The target is an ArsR family transcriptional regulator from Actinomycetes.

Target sequence: MREISHPAVGDLRIVNVFHALSDPARLGIVARLLTEGEIACADFDLPFAKATRAHHFRVLRESGLIRVRWEGKHQYAAVREPDLEARFPGLADVIRQHQAEQT

Starting nanobody, numbered sequentially along the chain: QVQLVESGGGLVQAGGSLRLSCAASGFTSSPPAMYWYRQAPGKEREWVAAIITSNGHTEYADSVKGRFTISRDNAKNTVYLQMNSLKPEDTAVYYCYVYDGREYWGQGTQVTVSA

Predicted structure:
């Protein structure tokens, strides 16, 4: 199983986080993870090819917004909530509030 | 003048328990999150556990989940790590960590788990 790299808490940068969240699909992925907790990456019903889906999760992982782990042949994603709160207090709550306002 | 001081390390046999403490002082307000990391000889420092101070949300590395518990005493600005069912691979220097505008690390406390 390949080892998955994640940026350290101290290496998170706000511009990378904003870039990752500037896409509606990625914002939606993060908002769902904040609401539901850890989810298998395959369980997101996204209208994209597998390569595009993988790109979105890679951007989110490299920004530090999510952590990804292998379990068997599936990847699971979760928001790195303590790290976001440590570096960008209140950001997770803004994302939650945004999701609650969309209907 | 910010300080993180760990304590509670020591030598314990496999299957045993230890409780680590980290006293935080010199911060103008409570840090938003508090963390435990560890570093075994010849390995990179790795994350162990974290707690969000405002709501008590906790997260754990997979290798310690179900065995370790992070907790916090808000009145004393102290974070704890209860380590149960210890294994030789848990042997490491354990560090308290806070990010609050910059990184703050404690001096570390040695935990040694003998077979």
């Amino acid at each position: 199983m390949r080892e998955i790299s994640h940026p350290a808490v101290g290496d998170l940068r706000i511009v990378n986080v904003f870039h990752a969240l500037s896409d509606p699909a990625r914002l939606g992925i993060v908002a769902r993870l904040l609401t539901e907790g850890e989810i298998a990456c395959a369980d997101f019903d996204l209208p994209f090819a597998k390569a595009t889906r993988a790109h979105h999760f890679r951007v989110l992982r490299e920004s530090g917004l999510i952590r990804v782990r292998w379990e068997g042949k599936h990847q699971y994603a979760a928001v790195r909530e303590p790290d976001l709160e440590a570096r960008f207090p209140g950001l997770a709550d803004v994302i939650r509030q945004h999701q609650a306002e969309q209907t | 003048q910010v300080q993180l001081v760990e304590s509670g390390g020591g030598l314990v046999q496999a299957g045993g328990s230890l409780r680590l403490s980290c006293a935080a002082s010199g911060f103008t307000s409570s840090p938003p999150a508090m963390y435990w990391y560890r570093q075994a000889p010849g390995k990179e420092r790795e994350w162990v556990a974290a707690i969000i101070t405002s709501n008590g949300h906790t997260e754990y590395a997979d290798s310690v989940k179900g065995r370790f518990t992070i907790s916090r005493d808000n009145a004393k600005n102290t974070v704890y790590l209860q380590m149960n069912s210890l294994k030789p691979e848990d042997t490491a220097v354990y560090y308290c960590y806070v990010y609050d505008g910059r990184e703050y690390w404690g001096q570390g406390t040695q935990v040694t788990v003998s077979a």

All structures here, and all verdicts on whether binding rises, falls or holds, are computed rather than measured.

What does Y35→L + Y97→T do to binding? The binder's Y35, in CDR1, touches target V9, D83 and A86 and hydrogen-bonds to the D83 side chain and the backbone of P82 and D83. Its Y97, in CDR3, also rests against target V9.

Result: It is predicted to impair binding severely, so the starting design remains the incumbent, the best so far. The variant cannot be placed reliably on the target. Leucine cannot make tyrosine's side-chain hydrogen bonds and threonine has less reach, so either replacement could be responsible.

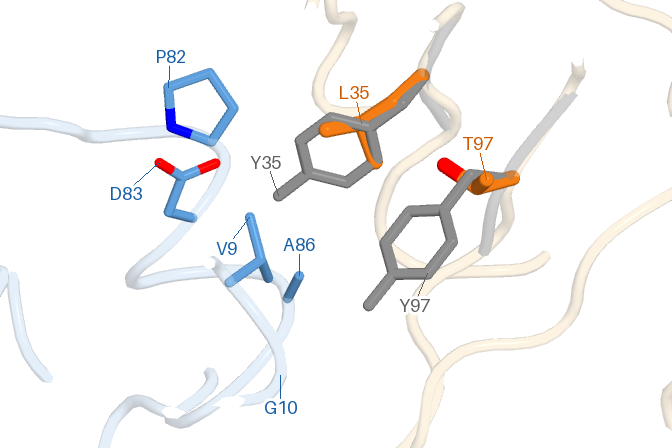
Y35→L + Y97→T laid onto the earlier pose near target V9, P82, D83 and A86, with old side chains gray, new ones orange and target residues blue. Each close-up shows one of several predicted models, with close polar atoms joined by dashes; some don't hold up in repeat predictions, and the text doesn't count them.

Does H57→Y + T58→A render the binder less effective? Both sit in CDR2, where H57 touches target P82 and T58 has no lasting contact.

Result: No, it is predicted to be more effective, and this becomes the incumbent. Y57 lies against both target E81 and P82, although binder Y97 loses target V9, and binder Y99 loses its contact with target A86 and its hydrogen bond to R87. The larger ring probably covers this patch better, but the step does not separate the two replacements.

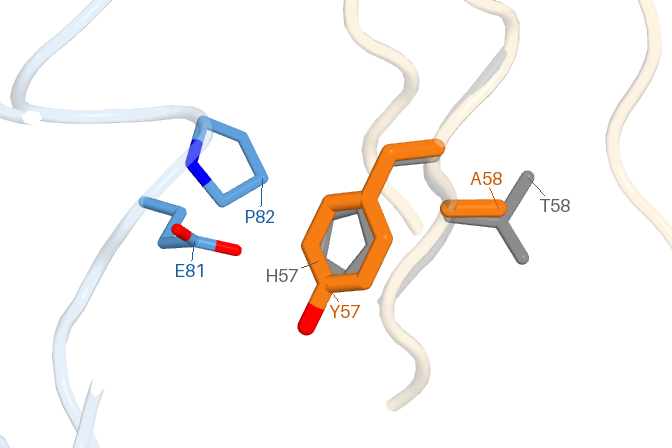
H57→Y + T58→A with target E81 and P82.

How does I52→A + Y57→R affect complex formation? Both CDR2 residues contact target E81 and P82, and I52 also reaches target E85.

Result: Complex formation is predicted to be strongly disfavored, and no dependable arrangement emerges. Arginine might seem suited to an acidic patch, but removing both the ring and most of isoleucine's bulk probably leaves target P82 poorly covered.

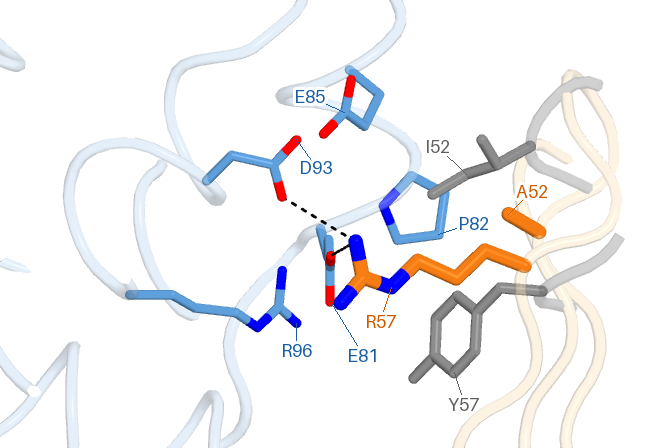
I52→A + Y57→R with target E81, P82, E85, D93 and R96.

Does Y57→K improve complementarity at the interface? Here the only change is to the ring lying against target E81 and P82.

Result: No, predicted binding worsens sharply. K57 forms a salt bridge with target E81, but leaves P82 and approaches the target's positively charged R96. Binder A33 trades target A86 for P82, and binder D62 meets target R69. Lost packing and charge repulsion plausibly outweigh the new bridge.

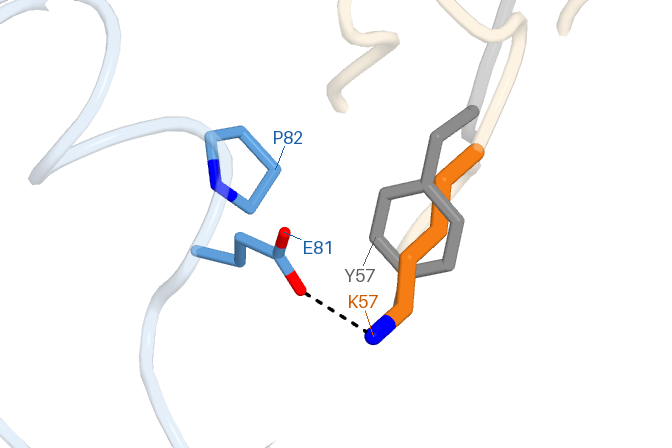
Y57→K with target E81 and P82.

What happens to binding with N55→S + Y57→H? In CDR2, N55 has no steady partner, while Y57, which covers target E81 and P82, reverts to its starting identity.

Result: Modelled binding is greatly impaired, with no trustworthy placement of the binder. This fits the idea that tyrosine drove the earlier gain, though N55→S may do its own damage by altering the loop.

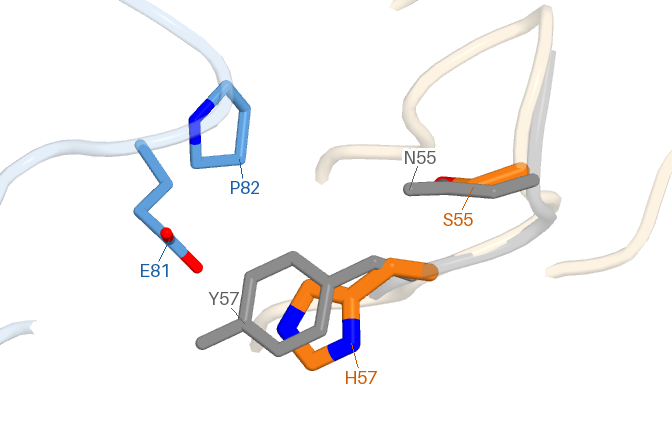
N55→S + Y57→H laid onto the earlier pose beside target E81 and P82.

Does Y35→E make the binder less effective? This tyrosine sits among target V9, D83 and A86, hydrogen-bonding to P82 and D83.

Result: Yes, it is predicted to be far less effective, and the bound structure is uncertain. As a lone replacement, it shows that position 35 matters. A charged glutamate has neither the ring nor the hydrogen-bond donor, and would probably repel target D83.

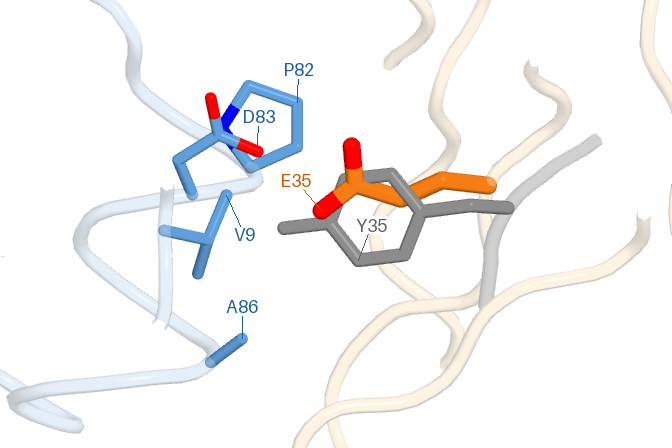
Y35→E with target V9, P82, D83 and A86.

What is the outcome of I52→L for complex formation? The CDR2 isoleucine, which touches target E81, P82 and E85, gives way to its isomer.

Result: Complex formation is predicted to be heavily disfavored, even though L52 keeps the same partners. Binder A33 and Y35 lose target A86, while binder P32 gains it. Binder A33 also picks up target P82, and binder Y99 hydrogen-bonds to target R87 again. These shifts do not clearly explain so large a drop, though isoleucine's branching may fit better.

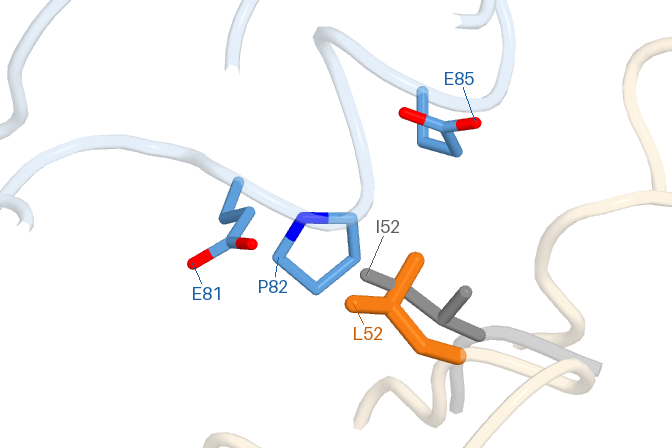
I52→L with target E81, P82 and E85.

Does E103→D improve the fit to the target? This CDR3 glutamate only grazes target G10.

Result: Yes, predicted binding improves, and D103 joins the incumbent. The aspartate also just brushes target G10, but binder Y97 regains its contact with target V9. Shortening the side chain while keeping its charge may help CDR3 settle, which would make the benefit indirect.

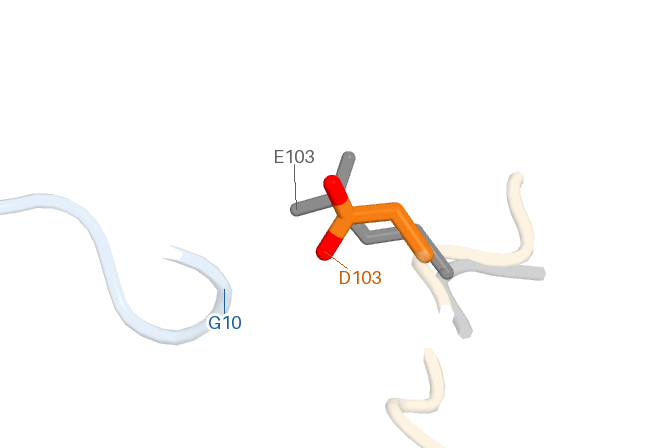
E103→D with target G10.

What does R102→E do to binding? It reverses the charge of a CDR3 residue that has no consistent contact with the target.

Result: It leaves predicted binding about unchanged, and the incumbent keeps R102. E102 also stays clear of the target, while binder Y99 recovers its hydrogen bond to target R87. Charge seems to matter little here.

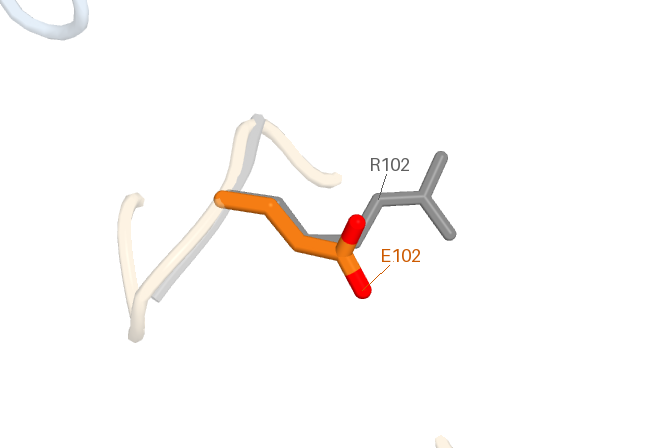
R102→E, with no target residue close enough to draw.

Does I52→K + Y97→V render the binder less effective? I52 rests against target E81, P82 and E85, and Y97 against target V9.

Result: Yes, it is expected to be much less effective, and no convincing complex appears. Lysine could in principle pair with the target's glutamates, but probably fits worse than isoleucine, while valine may be too short to reach V9. Their effects cannot be separated.

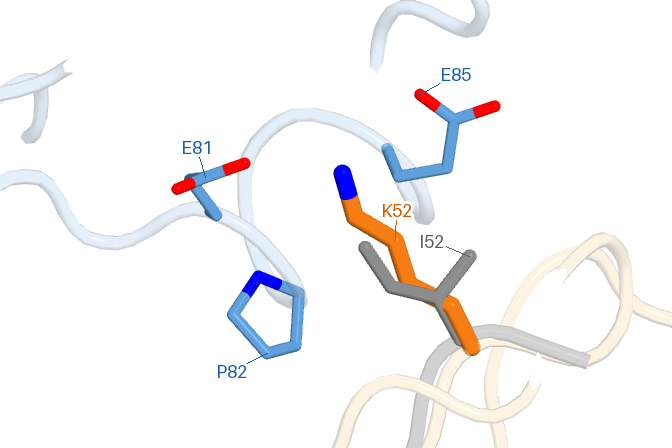
I52→K laid onto the earlier pose beside target E81, P82 and E85.

How does complex formation respond to Y35→D + Y97→F? Both tyrosines touch target V9, and Y35 also makes the hydrogen bonds to target P82 and D83.

Result: It is predicted to be strongly disfavored, with the binder's position unresolved. Given the earlier glutamate result, another acid near target D83 is the likelier culprit. Whether binder position 97 can spare its hydroxyl remains open.

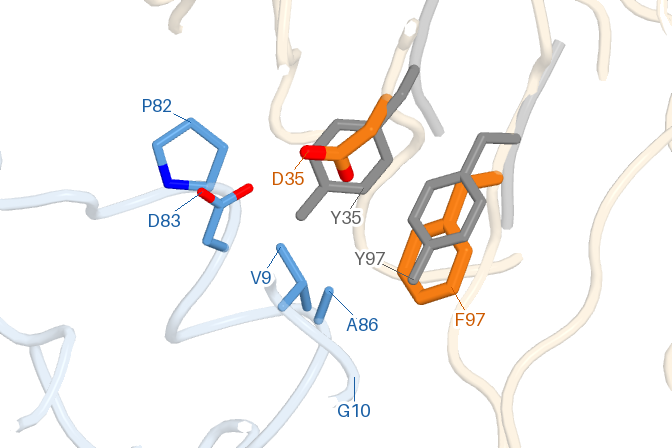
Y35→D + Y97→F with target V9, G10, P82, D83 and A86.

Does P32→G + E59→S improve complementarity? P32 in CDR1 touches target E85. E59 in CDR2 forms a salt bridge with target R67 and contacts P82, but lies near the like-charged E81.

Result: No, computed binding is far worse, and there is no reliable structure to inspect. Serine would relieve any repulsion from target E81 at the cost of the salt bridge, while glycine may loosen a loop that proline held stiff.

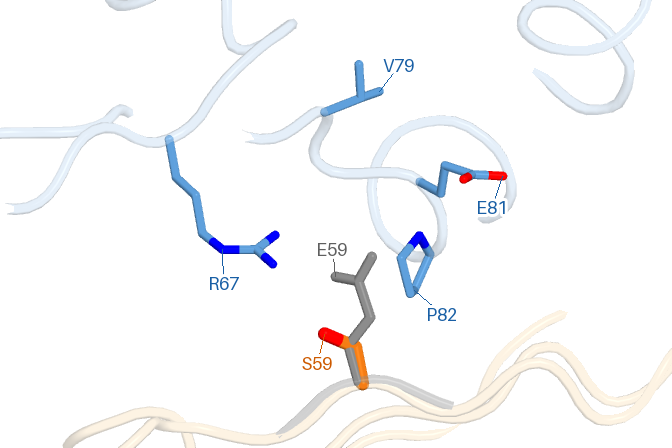
E59→S laid onto the earlier pose near target R67, V79, E81 and P82.

What effect does P32→R + D100→Q have on binding? P32 leans against target E85, while D100 in CDR3 has no regular partner on the target.

Result: It is predicted to enhance binding, and both replacements enter the incumbent. R32 forms a salt bridge with target E85 and reaches P89, although binder A33 and Y35 lose touch with target A86. Q100 makes no steady contact. The new charge pair is the most visible explanation, but removing a negative charge from CDR3 may also contribute.

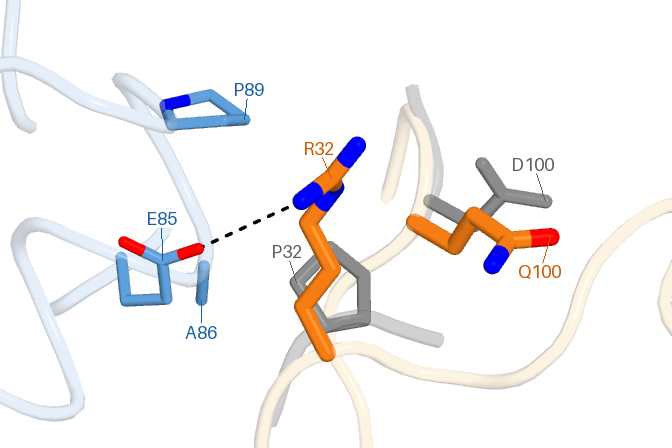
P32→R + D100→Q with target E85, A86 and P89.

Does Y97→D leave the binder less effective? The tyrosine's partner is the hydrophobic target residue V9.

Result: Yes, far less effective in the prediction. D97 makes no lasting contact, and binder Y35 no longer packs against target D83. A short, charged side chain is a poor match for valine, and the ring at 97 may also help support Y35.

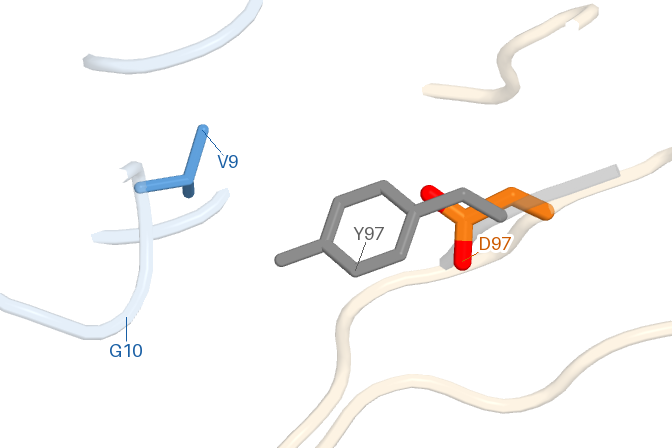
Y97→D with target V9 and G10.

What does Y57→R + Y97→R mean for complex formation? The first ring covers target E81 and P82, and the second meets target V9.

Result: Complex formation is predicted to be greatly disfavored. Like lysine before it, R57 bridges to target E81 but comes close to target R96. R97 only skims target V9, binder Y35 loses that same valine, and the binder's framework residue W47 loses target R67. Again, a salt bridge apparently fails to make up for lost aromatic packing.

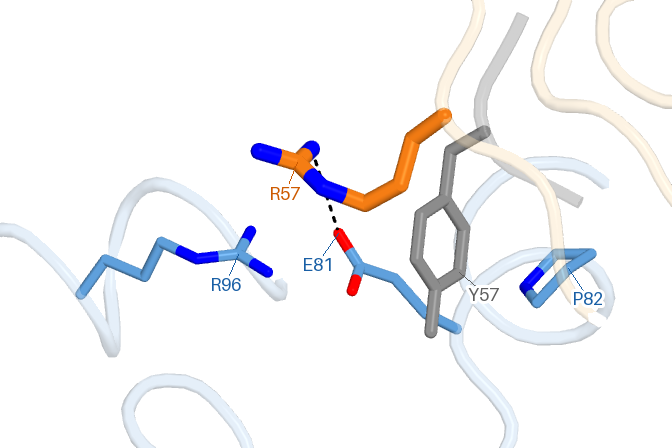
Y57→R with target E81, P82 and R96.

Does R32→W + Y99→G make the surfaces more complementary? R32 pairs with target E85 and touches P89, while Y99 in CDR3 lies against target V9, G10 and R87.

Result: No, predicted binding worsens greatly, with no well-defined complex. Tryptophan cannot form the salt bridge and glycine removes an entire side chain, so either loss could account for the drop.

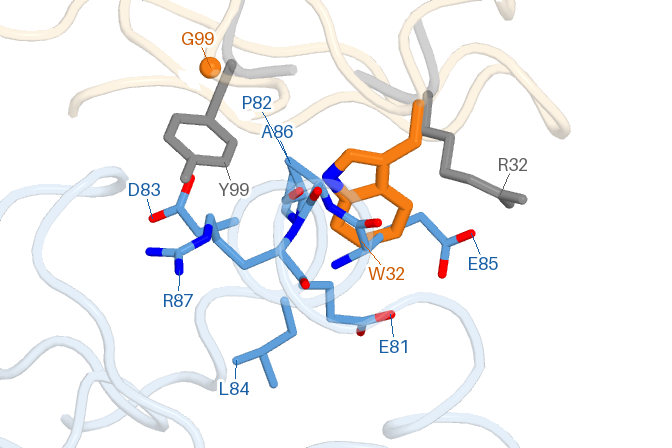
R32→W + Y99→G laid onto the earlier pose beside target E81 through R87.

What does A33→D + Y99→F do to binding? A33 in CDR1 sits against target P82, and Y99 contacts target V9, G10 and R87.

Result: It is expected to impair binding badly, and the binder finds no credible placement. Aspartate probably crowds a small space near target D83 and E85. Phenylalanine lacks the hydroxyl that can hydrogen-bond to target R87, but the incumbent does without that bond, so suspicion falls more on A33→D.

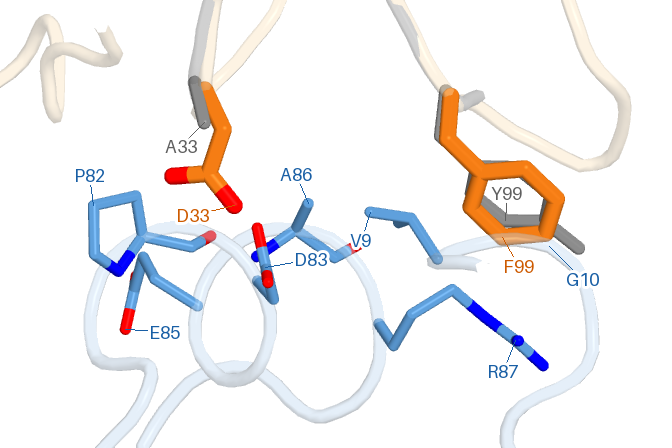
A33→D + Y99→F laid onto the earlier pose near target V9, P82, D83, E85 and R87.

Does Y99→K render the binder less effective? This step changes only the ring that meets target V9, G10 and R87.

Result: Yes, it is predicted to be much less effective, and the bound geometry is unclear. Lysine gives up a broad packing surface and would probably bring a positive charge close to target R87.

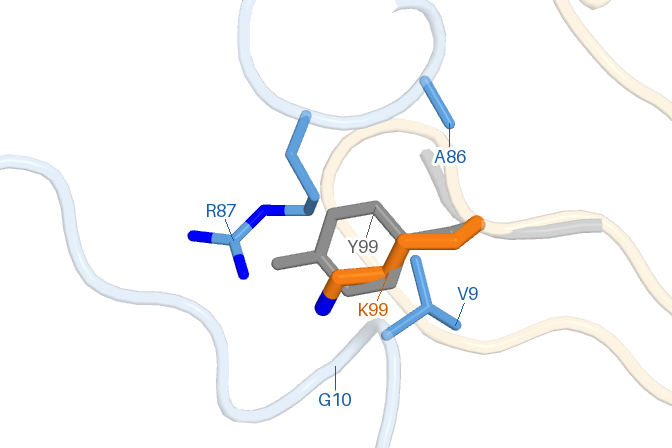
Y99→K with target V9, G10, A86 and R87.

The best design overall carries P32→R + H57→Y + T58→A + D100→Q + E103→D. It is predicted to bind far better than the starting nanobody, with a confidently modelled interface.

Final sequence: QVQLVESGGGLVQAGGSLRLSCAASGFTSSPRAMYWYRQAPGKEREWVAAIITSNGYAEYADSVKGRFTISRDNAKNTVYLQMNSLKPEDTAVYYCYVYQGRDYWGQGTQVTVSA

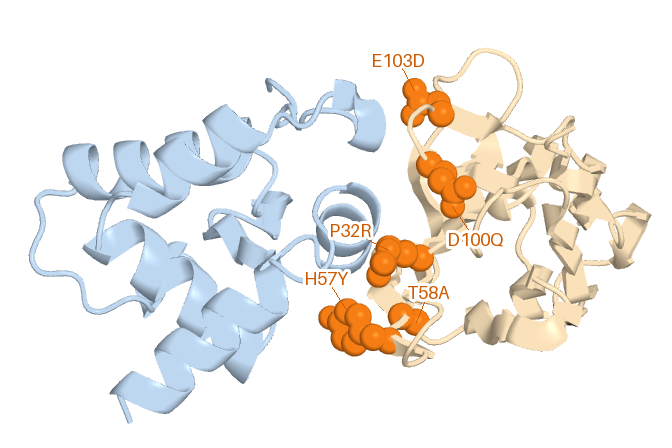
The whole final complex, with the target pale blue, the binder pale orange and side chains that differ from the start as orange spheres.

So what does this target want? The predictions favor aromatic and hydrophobic packing around its E81 to R87 stretch and V9. On the binder, that means tyrosine at 35 to hydrogen-bond with target P82 and D83, and tyrosines at 97 and 99 to cover target V9. Around target P82, the favored binder has small alanines at 33 and 50, tyrosine at 57, and isoleucine at 52, where even leucine fares poorly.

Charges are favored where they have suitable partners: binder R32 with target E85, binder E59 with target R67 (which binder W47 also touches), and binder D62 with target R69. At binder position 103, the shorter aspartate is preferred to glutamate.

The predictions argue against acids at binder positions 35 and 97, and probably 33, and against positive charges at 57 and 99. Above all, they favor keeping a well-packed ring over trading it for a charge, even when that charge finds a salt bridge.